Target, ribonuclease H from Bartonella tribocorum: MASQQKVVEIYTDGACSGNPGVGGWGAILRWNGHERELYGGNAHTTNNQMELMAAICALKALKEPCLVDLYTDSVYVRNGISKWIEGWKKNNWRTASKSPVKNMELWQTLEDACSCHAVRWHWVKGHAGHPENERADALARKAIAQYRENGRFPT

Starting design, a 91-residue minibinder: DRLRNKIIAYLETIEQEADTAKNPVHRKLISNIYRMVKRMLENGEDLMVVYKLAEAFLEEIDKLPKTPSDTITVEVEGVTYTVSADQDDNQ

This is the structural model for those sequences.
């Protein structure tokens, strides 16, 4: 095998200044000793939506198919990926009561973003002081602070 | 406020677990957990205790498909909390 797939580490976090309220997401992409920081946000969102957005935007920033080690402390993302999404797909993205799954469009967007890559999920404890996820949290909060100061998120 | 937002995110996750659970006893149990944690948050209980409690309950909810039960018990900072499917949710 002569080909080498690019290996990227991704660390994500979401934050919110009210729930719902002004929210931000942050991501750190790391490969071959290089590092890229991404962040953004939304004026009216939730913490869980920003956790989803962090993963979506980090994956979409990749320019080519990669092997991705993705680290999140979000139990919401963990449970969706590992427990809920297969059943939702089989049930046409509806609950047993026939209502659409909450955040269906974000979940579908995340799944589409993952499909371009080989994603390995790593579920980390949020209060355990994981340094890279703490940096991602700081980026998410930077996005919120920038919005509060300037009325805009980064583009 | 960061900790409060994390608790609310856990509450939404617990609510989604209830909406997704196929076993009606588990749906009632998880719904009762949601109400307990939400009430504690609203009553101004110590945010770190509420946060750890929500996290501990989510870990136990994950075990329900493999180890079915109508009762979950967790311990946070030496205090034991028990929730059962048969509890009156008006408490």
């Amino acid at each position: 095998m002569a080909s080498q797939q690019k290996v990227v580490e991704i660390y994500t976090d979401g934050a919110c200044s009210g729930n719902p309220g002004v929210g931000g997401w942050g991501a750190i992409l790391r490969w071959n000793g290089h590092e890229r920081e991404l962040y953004g946000g939304n004026a009216h969102t939730t913490n869980n939506q920003m956790e989803l957005m962090a993963a979506i935007c980090a994956l979409k920033a990749l320019k080519e198919p990669c092997l991705v080690d993705l680290y999140t402390d979000s139990v919401y993302v963990r449970n969706g990926i590992s427990k809920w999404i297969e059943g939702w797909k089989k049930n046409n993205w509806r609950t047993a009561s026939k209502s659409p799954v909450k955040n269906m469009e974000l979940w579908q967007t995340l799944e589409d973003a993952c499909s371009c890559h080989a994603v390995r999920w790593h579920w980390v404890k949020g209060h355990a002081g994981h340094p890279e996820n703490e940096r991602a949290d700081a980026l998410a909060r930077k996005a919120i602070a920038q919005y509060r100061e300037n009325g805009r998120f980064p583009t | 406020d960061r900790l409060r937002n994390k608790i609310i995110a856990y509450l939404e996750t617990i609510e989604q677990e209830a909406d997704t659970a196929k076993n009606p006893v588990h749906r009632k149990l998880i719904s009762n957990i949601y109400r307990m944690v939400k009430r504690m948050l609203e009553n101004g209980e110590d945010l770190m205790v509420v946060y750890k409690l929500a996290e501990a309950f989510l870990e136990e909810i994950d075990k329900l498909p493999k180890t079915p039960s109508d009762t979950i018990t967790v311990e946070v900072e030496g205090v034991t909390y028990t929730v059962s499917a048969d509890q009156d949710d008006n408490q």

The binder's first helix lies across a site running from the target's Asp137 and Arg141, past Cys16, Asn19 and Asn48, to a nonpolar patch of Val75, Trp84 and Trp88. Its third helix meets the target's Arg78, Lys83, Lys125 and His127. All structures and effects described here are computed, not measured. Each trial is compared with the parent, the best design up to that point.

Does the binder bind the target better with asparagine 5 to histidine and tyrosine 51 to histidine?

Prediction: No, about the same. His5 rests against the target's Gly18 and Asn19 but lacks the hydrogen bond that Asn5 makes to the backbone of target Cys16. His51 loses the tyrosine's contact with target His127. Gains and losses may cancel, and the starting design remains the parent.

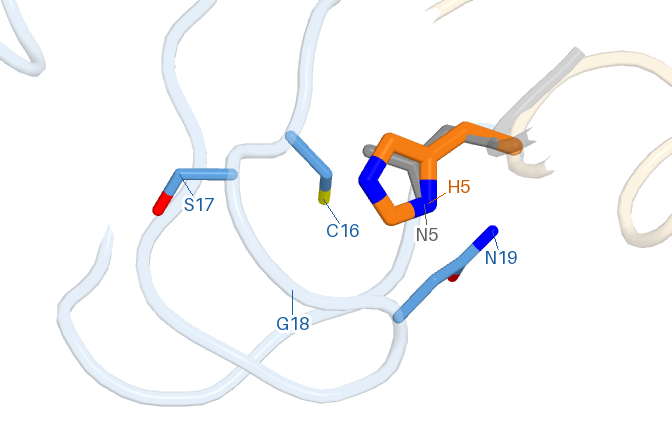
Asparagine 5 to histidine beside the target's Cys16, Gly18 and Asn19, with the old side chain gray, the new one orange and target residues blue. Here and below, any dashes link polar atoms that lie close in one sampled model; the discussion ignores those that don't recur across predictions.

Could glutamate 17 to aspartate cost the binder some of its grip on the target?

Prediction: No, the grip tightens. Asp17 keeps the glutamate's contacts with the target: a hydrogen bond to Asn79, a salt bridge with Lys83 and packing against Trp84. It adds a hydrogen bond to that tryptophan, and binder Leu58 settles onto target Val75. The shorter side chain seems to place the same charge more suitably. Asp17 is carried forward.

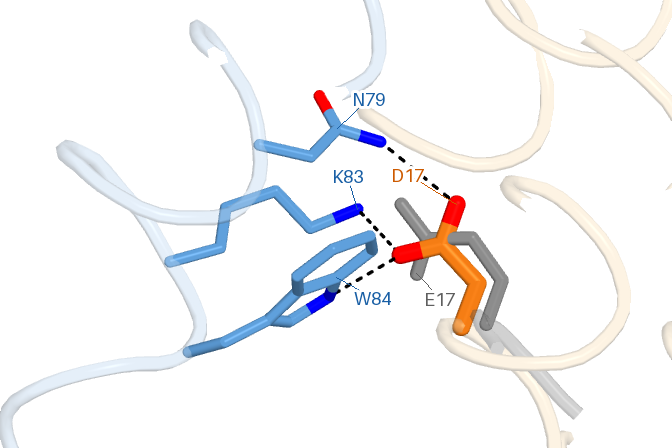
Glutamate 17 to aspartate, with the target's Asn79, Lys83 and Trp84.

Is the glutamine 16 to methionine variant going to bind the target worse?

Prediction: No, about equally. Either side chain lies against the target's Trp84 and Trp88. Methionine generally suits aromatic neighbors, but neither this nor a new salt bridge from binder Glu12 to target Lys102 brings a clear benefit. The parent stays.

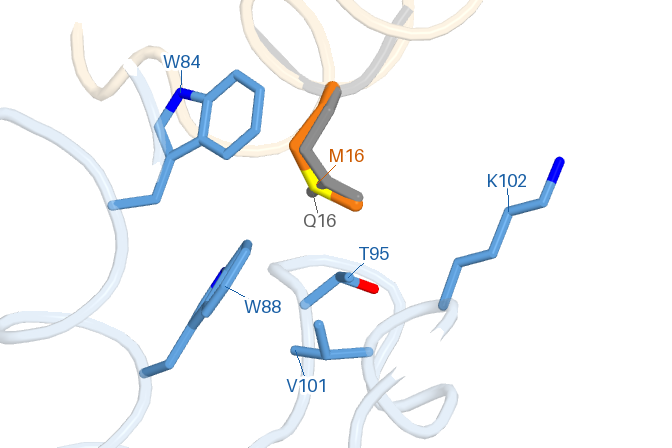
Glutamine 16 to methionine near the target's Trp84, Trp88 and Lys102.

Does the binder bind better with arginine 2 to glutamate?

Prediction: No, about the same. Arg2 forms a salt bridge with target Asp137 while sitting near the like charge of target Arg141. Glu2 reverses this, pairing with Arg141 while close to Asp137. Each has an attraction and a repulsion, which may explain the tie. The substitution is not kept.

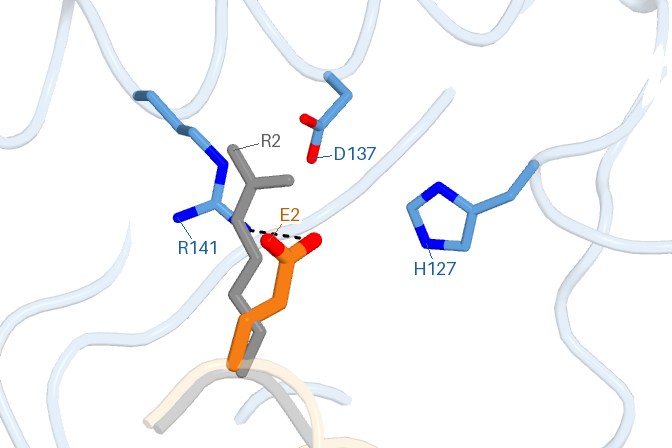
Arginine 2 to glutamate, with the target's His127, Asp137 and Arg141.

Could isoleucine 8 to threonine, aspartate 17 to glutamine, threonine 20 to phenylalanine and leucine 58 to methionine together cost the binder some grip?

Prediction: Yes, the grip loosens greatly. The binder shifts on the target. Gln17 loses the aspartate's hydrogen bonds and salt bridge, and Phe20 leaves target Trp84 for Thr95 and Lys102. Met58 only grazes target Val75 and Asn79, while Thr8 still meets target Asn19. Losing the Asp17 network is a plausible cause, though this trial isolates no substitution. All are discarded.

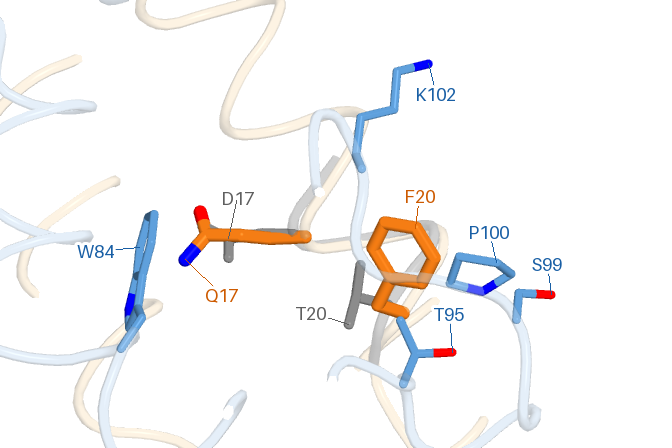
Threonine 20 to phenylalanine and aspartate 17 to glutamine near the target's Trp84, Thr95 and Lys102, with the old binder overlaid on the new pose.

Is a variant with arginine 2 to histidine and alanine 9 to glycine going to bind worse?

Prediction: Yes, worse. His2 gives up the salt bridge with target Asp137 and hydrogen-bonds to target Arg141. Gly9 keeps the backbone hydrogen bond to target Asn48. The lost charge pair could be responsible, as could glycine's tendency to destabilize helices. The parent is retained.

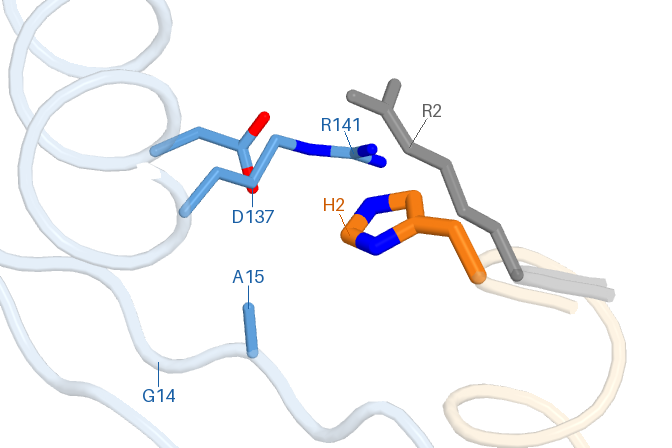
Arginine 2 to histidine, with the target's Gly14, Ala15, Asp137 and Arg141.

Does aspartate 19 to tyrosine make the binder bind better?

Prediction: No, worse. Asp19 only brushes the target's Thr95 and Ala96, and Tyr19 finds no lasting partner. Elsewhere, binder Arg2 stops packing against target Arg141, and binder Glu55 gains a hydrogen bond to target His127. These small changes do not clearly explain the decline. Asp19 stays.

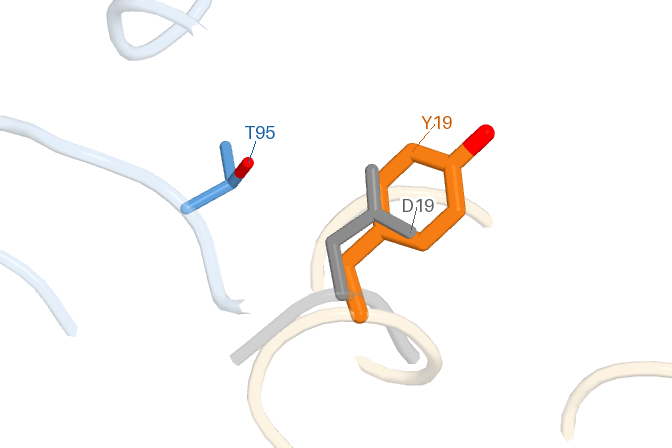
Aspartate 19 to tyrosine, with the target's Thr95.

Could glutamate 12 to glutamine weaken the binder's grip?

Prediction: Yes, the grip loosens. Both residues hydrogen-bond to target Asn48, so that contact does not account for the difference. They are similar in size, which suggests that the negative charge matters, perhaps through attraction to the target's nearby Lys102. The parent keeps Glu12.

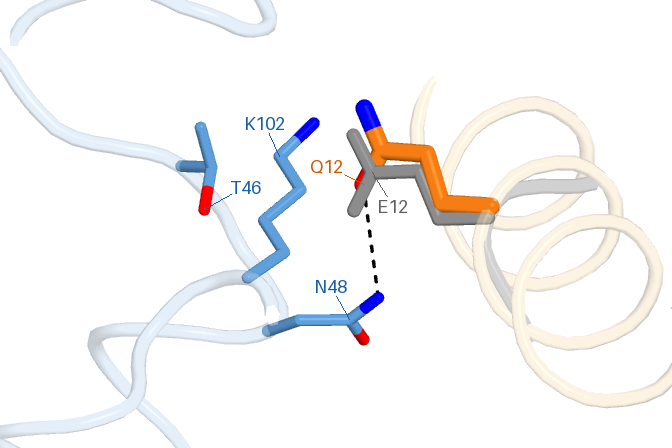
Glutamate 12 to glutamine among the target's Thr46, Asn48 and Lys102.

Is the variant combining arginine 2 to phenylalanine with glutamine 16 to methionine going to bind worse?

Prediction: No, about equally. Phe2 trades the salt bridge with target Asp137 for packing against the target's Ala15, Cys16, Ser17, Arg141 and Ile144. Met16 touches the same tryptophans as glutamine. Broader packing and relief from charge repulsion may offset the lost bridge. The parent is unchanged.

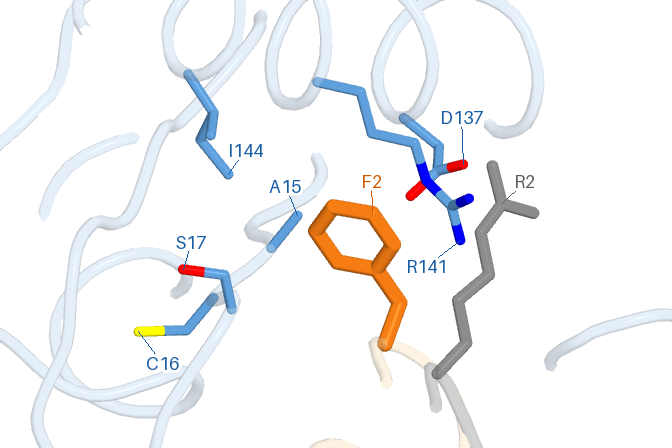
Arginine 2 to phenylalanine, with the target's Ala15, Cys16, Ser17, Asp137, Arg141 and Ile144.

Does the binder bind better with arginine 2 to aspartate, alanine 9 to asparagine, leucine 58 to glycine and aspartate 62 to glutamate?

Prediction: No, far worse. Asp2 pairs with target Arg141 instead of Asp137. Asn9 engages target Asn47 but loses the backbone hydrogen bond to Asn48. Gly58 has no side chain to reach target Val75, and Glu62 keeps the salt bridge with target Arg78 but not Lys83. Binder Asn5 also loses its hydrogen bonds to target Cys16 and Asn19. Several losses probably add up, and none of these substitutions is kept.

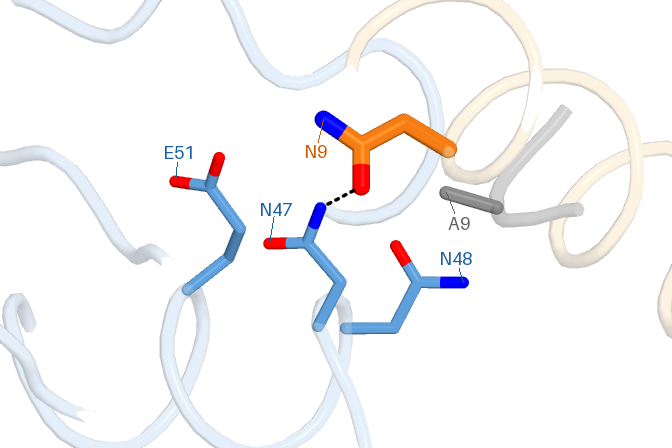
Alanine 9 to asparagine beside the target's Asn47, Asn48 and Glu51.

Could arginine 2 to phenylalanine, alanine 9 to glycine, glutamine 16 to methionine and threonine 20 to valine cost the binder some of its grip?

Prediction: No, the grip tightens. Phe2 again exchanges a salt bridge for packing, here against the target's Cys16, Ser17, Arg141 and Ile144. Gly9, Met16 and Val20 keep their predecessors' contacts, and binder Lys6 gains a salt bridge with target Asp13, as it also does in some variants that bring no improvement.

Phe2 and Met16 together make little difference, so the gain appears to need Gly9, Val20 or both. Valine replaces threonine's hydroxyl with a methyl group, which may suit target Trp84. Glycine might let the helix sit closer, but its poorer result alongside His2 argues against a general benefit. All four substitutions enter the parent.

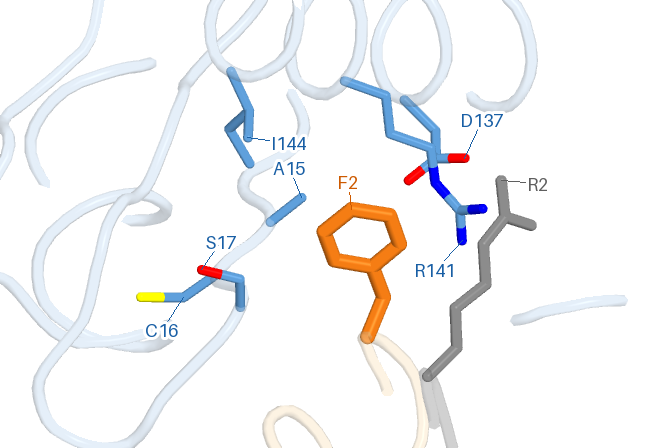
Arginine 2 to phenylalanine near the target's Cys16, Ser17, Arg141 and Ile144.

Is a variant with tyrosine 10 to leucine and aspartate 62 to alanine going to bind worse?

Prediction: No, about equally. Leu10 still rests on target Val75 but cannot make the tyrosine's hydrogen bonds to the backbone of target Asp73 and Val75. Ala62 gives up the salt bridge with target Lys83. Either these polar contacts contribute little or the substitutions offset each other. The parent stands.

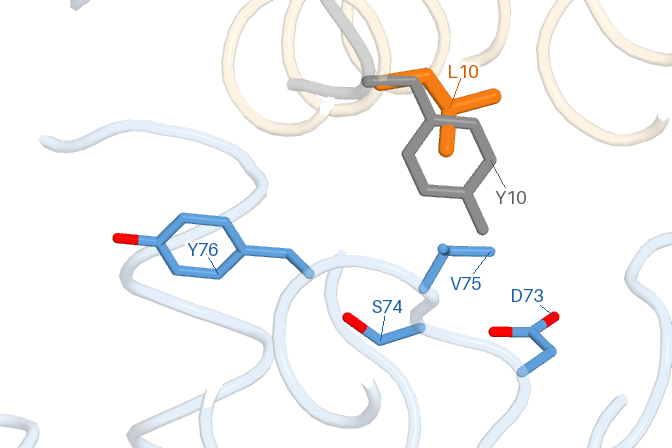
Tyrosine 10 to leucine, with the target's Asp73, Ser74, Val75 and Tyr76.

Does the binder bind better with tyrosine 10 to leucine and serine 69 to alanine?

Prediction: Yes, better. Leu10 again keeps only the packing against target Val75, and binder residue 69, in a loop, makes no stable contact with the target before or after. The contacts leave the gain unexplained. Leucine may bring a benefit that losing Asp62 masks in the previous trial, or Ala69 may act indirectly. Both substitutions are carried forward.

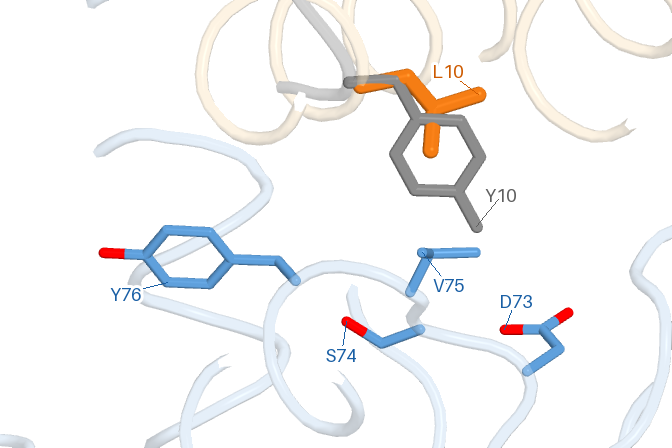
Tyrosine 10 to leucine beside the target's stretch from Asp73 to Tyr76.

Could leucine 10 to tryptophan and aspartate 17 to tryptophan cost the binder some grip?

Prediction: Yes, the grip loosens sharply. Trp10 meets target Val75 as leucine does. Trp17 lies against the target's Asn79, Lys83 and Trp84 without the aspartate's hydrogen bonds or salt bridge, and binder Thr13 loses contact with target Val75 and Asn79. Bulk appears to be a poor replacement for the polar network, although either tryptophan could contribute. Neither is kept.

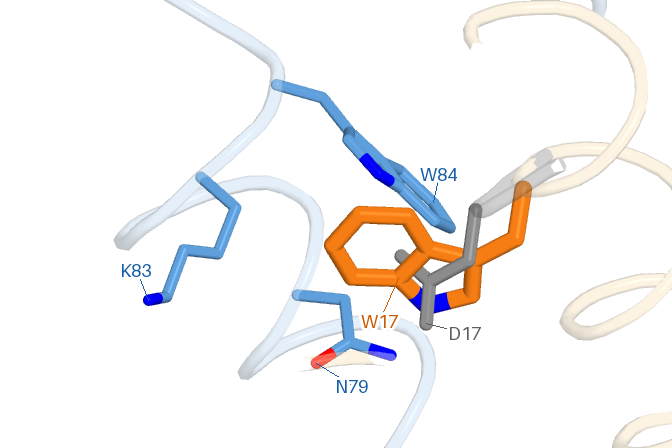
Aspartate 17 to tryptophan, with the target's Asn79, Lys83 and Trp84.

The best design overall carries Phe2, Gly9, Leu10, Met16, Asp17, Val20 and Ala69. It is predicted to bind far better than the starting design, and its interface is modelled with confidence.

Final design: DFLRNKIIGLLETIEMDADVAKNPVHRKLISNIYRMVKRMLENGEDLMVVYKLAEAFLEEIDKLPKTPADTITVEVEGVTYTVSADQDDNQ

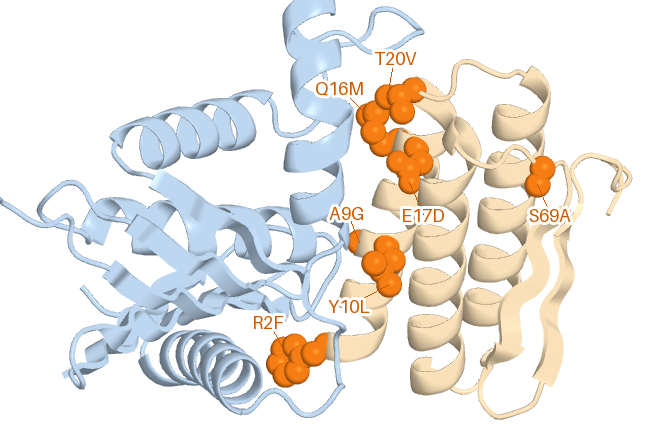
The final complex, with the target pale blue, the binder pale orange and side chains that differ from the start as orange spheres.

Against this target, the predictions favor a binder whose first helix carries most of the interface. The clearest preference is for a short acidic side chain at binder position 17, linking the target's Asn79, Lys83 and Trp84. Single substitutions also favor glutamate over glutamine at position 12 and aspartate over tyrosine at 19.

With support only from combinations, the predictions favor nonpolar side chains along that helix: Phe2 against target Cys16 and Ile144, Leu10 against target Val75, and Met16 and Val20 against target Trp84, along with a small residue at position 9. The best design also retains Asn5 bonded to the backbone of target Cys16, Lys6 paired with target Asp13 and Glu51, Thr13 and Leu58 on target Val75, and Asp62 paired with target Arg78 and Lys83.

Reversing the charge at binder position 2 offers no predicted gain. The combinations to avoid are those that put a larger, uncharged residue at 17, or that enlarge residue 9 while removing the side chain at 58.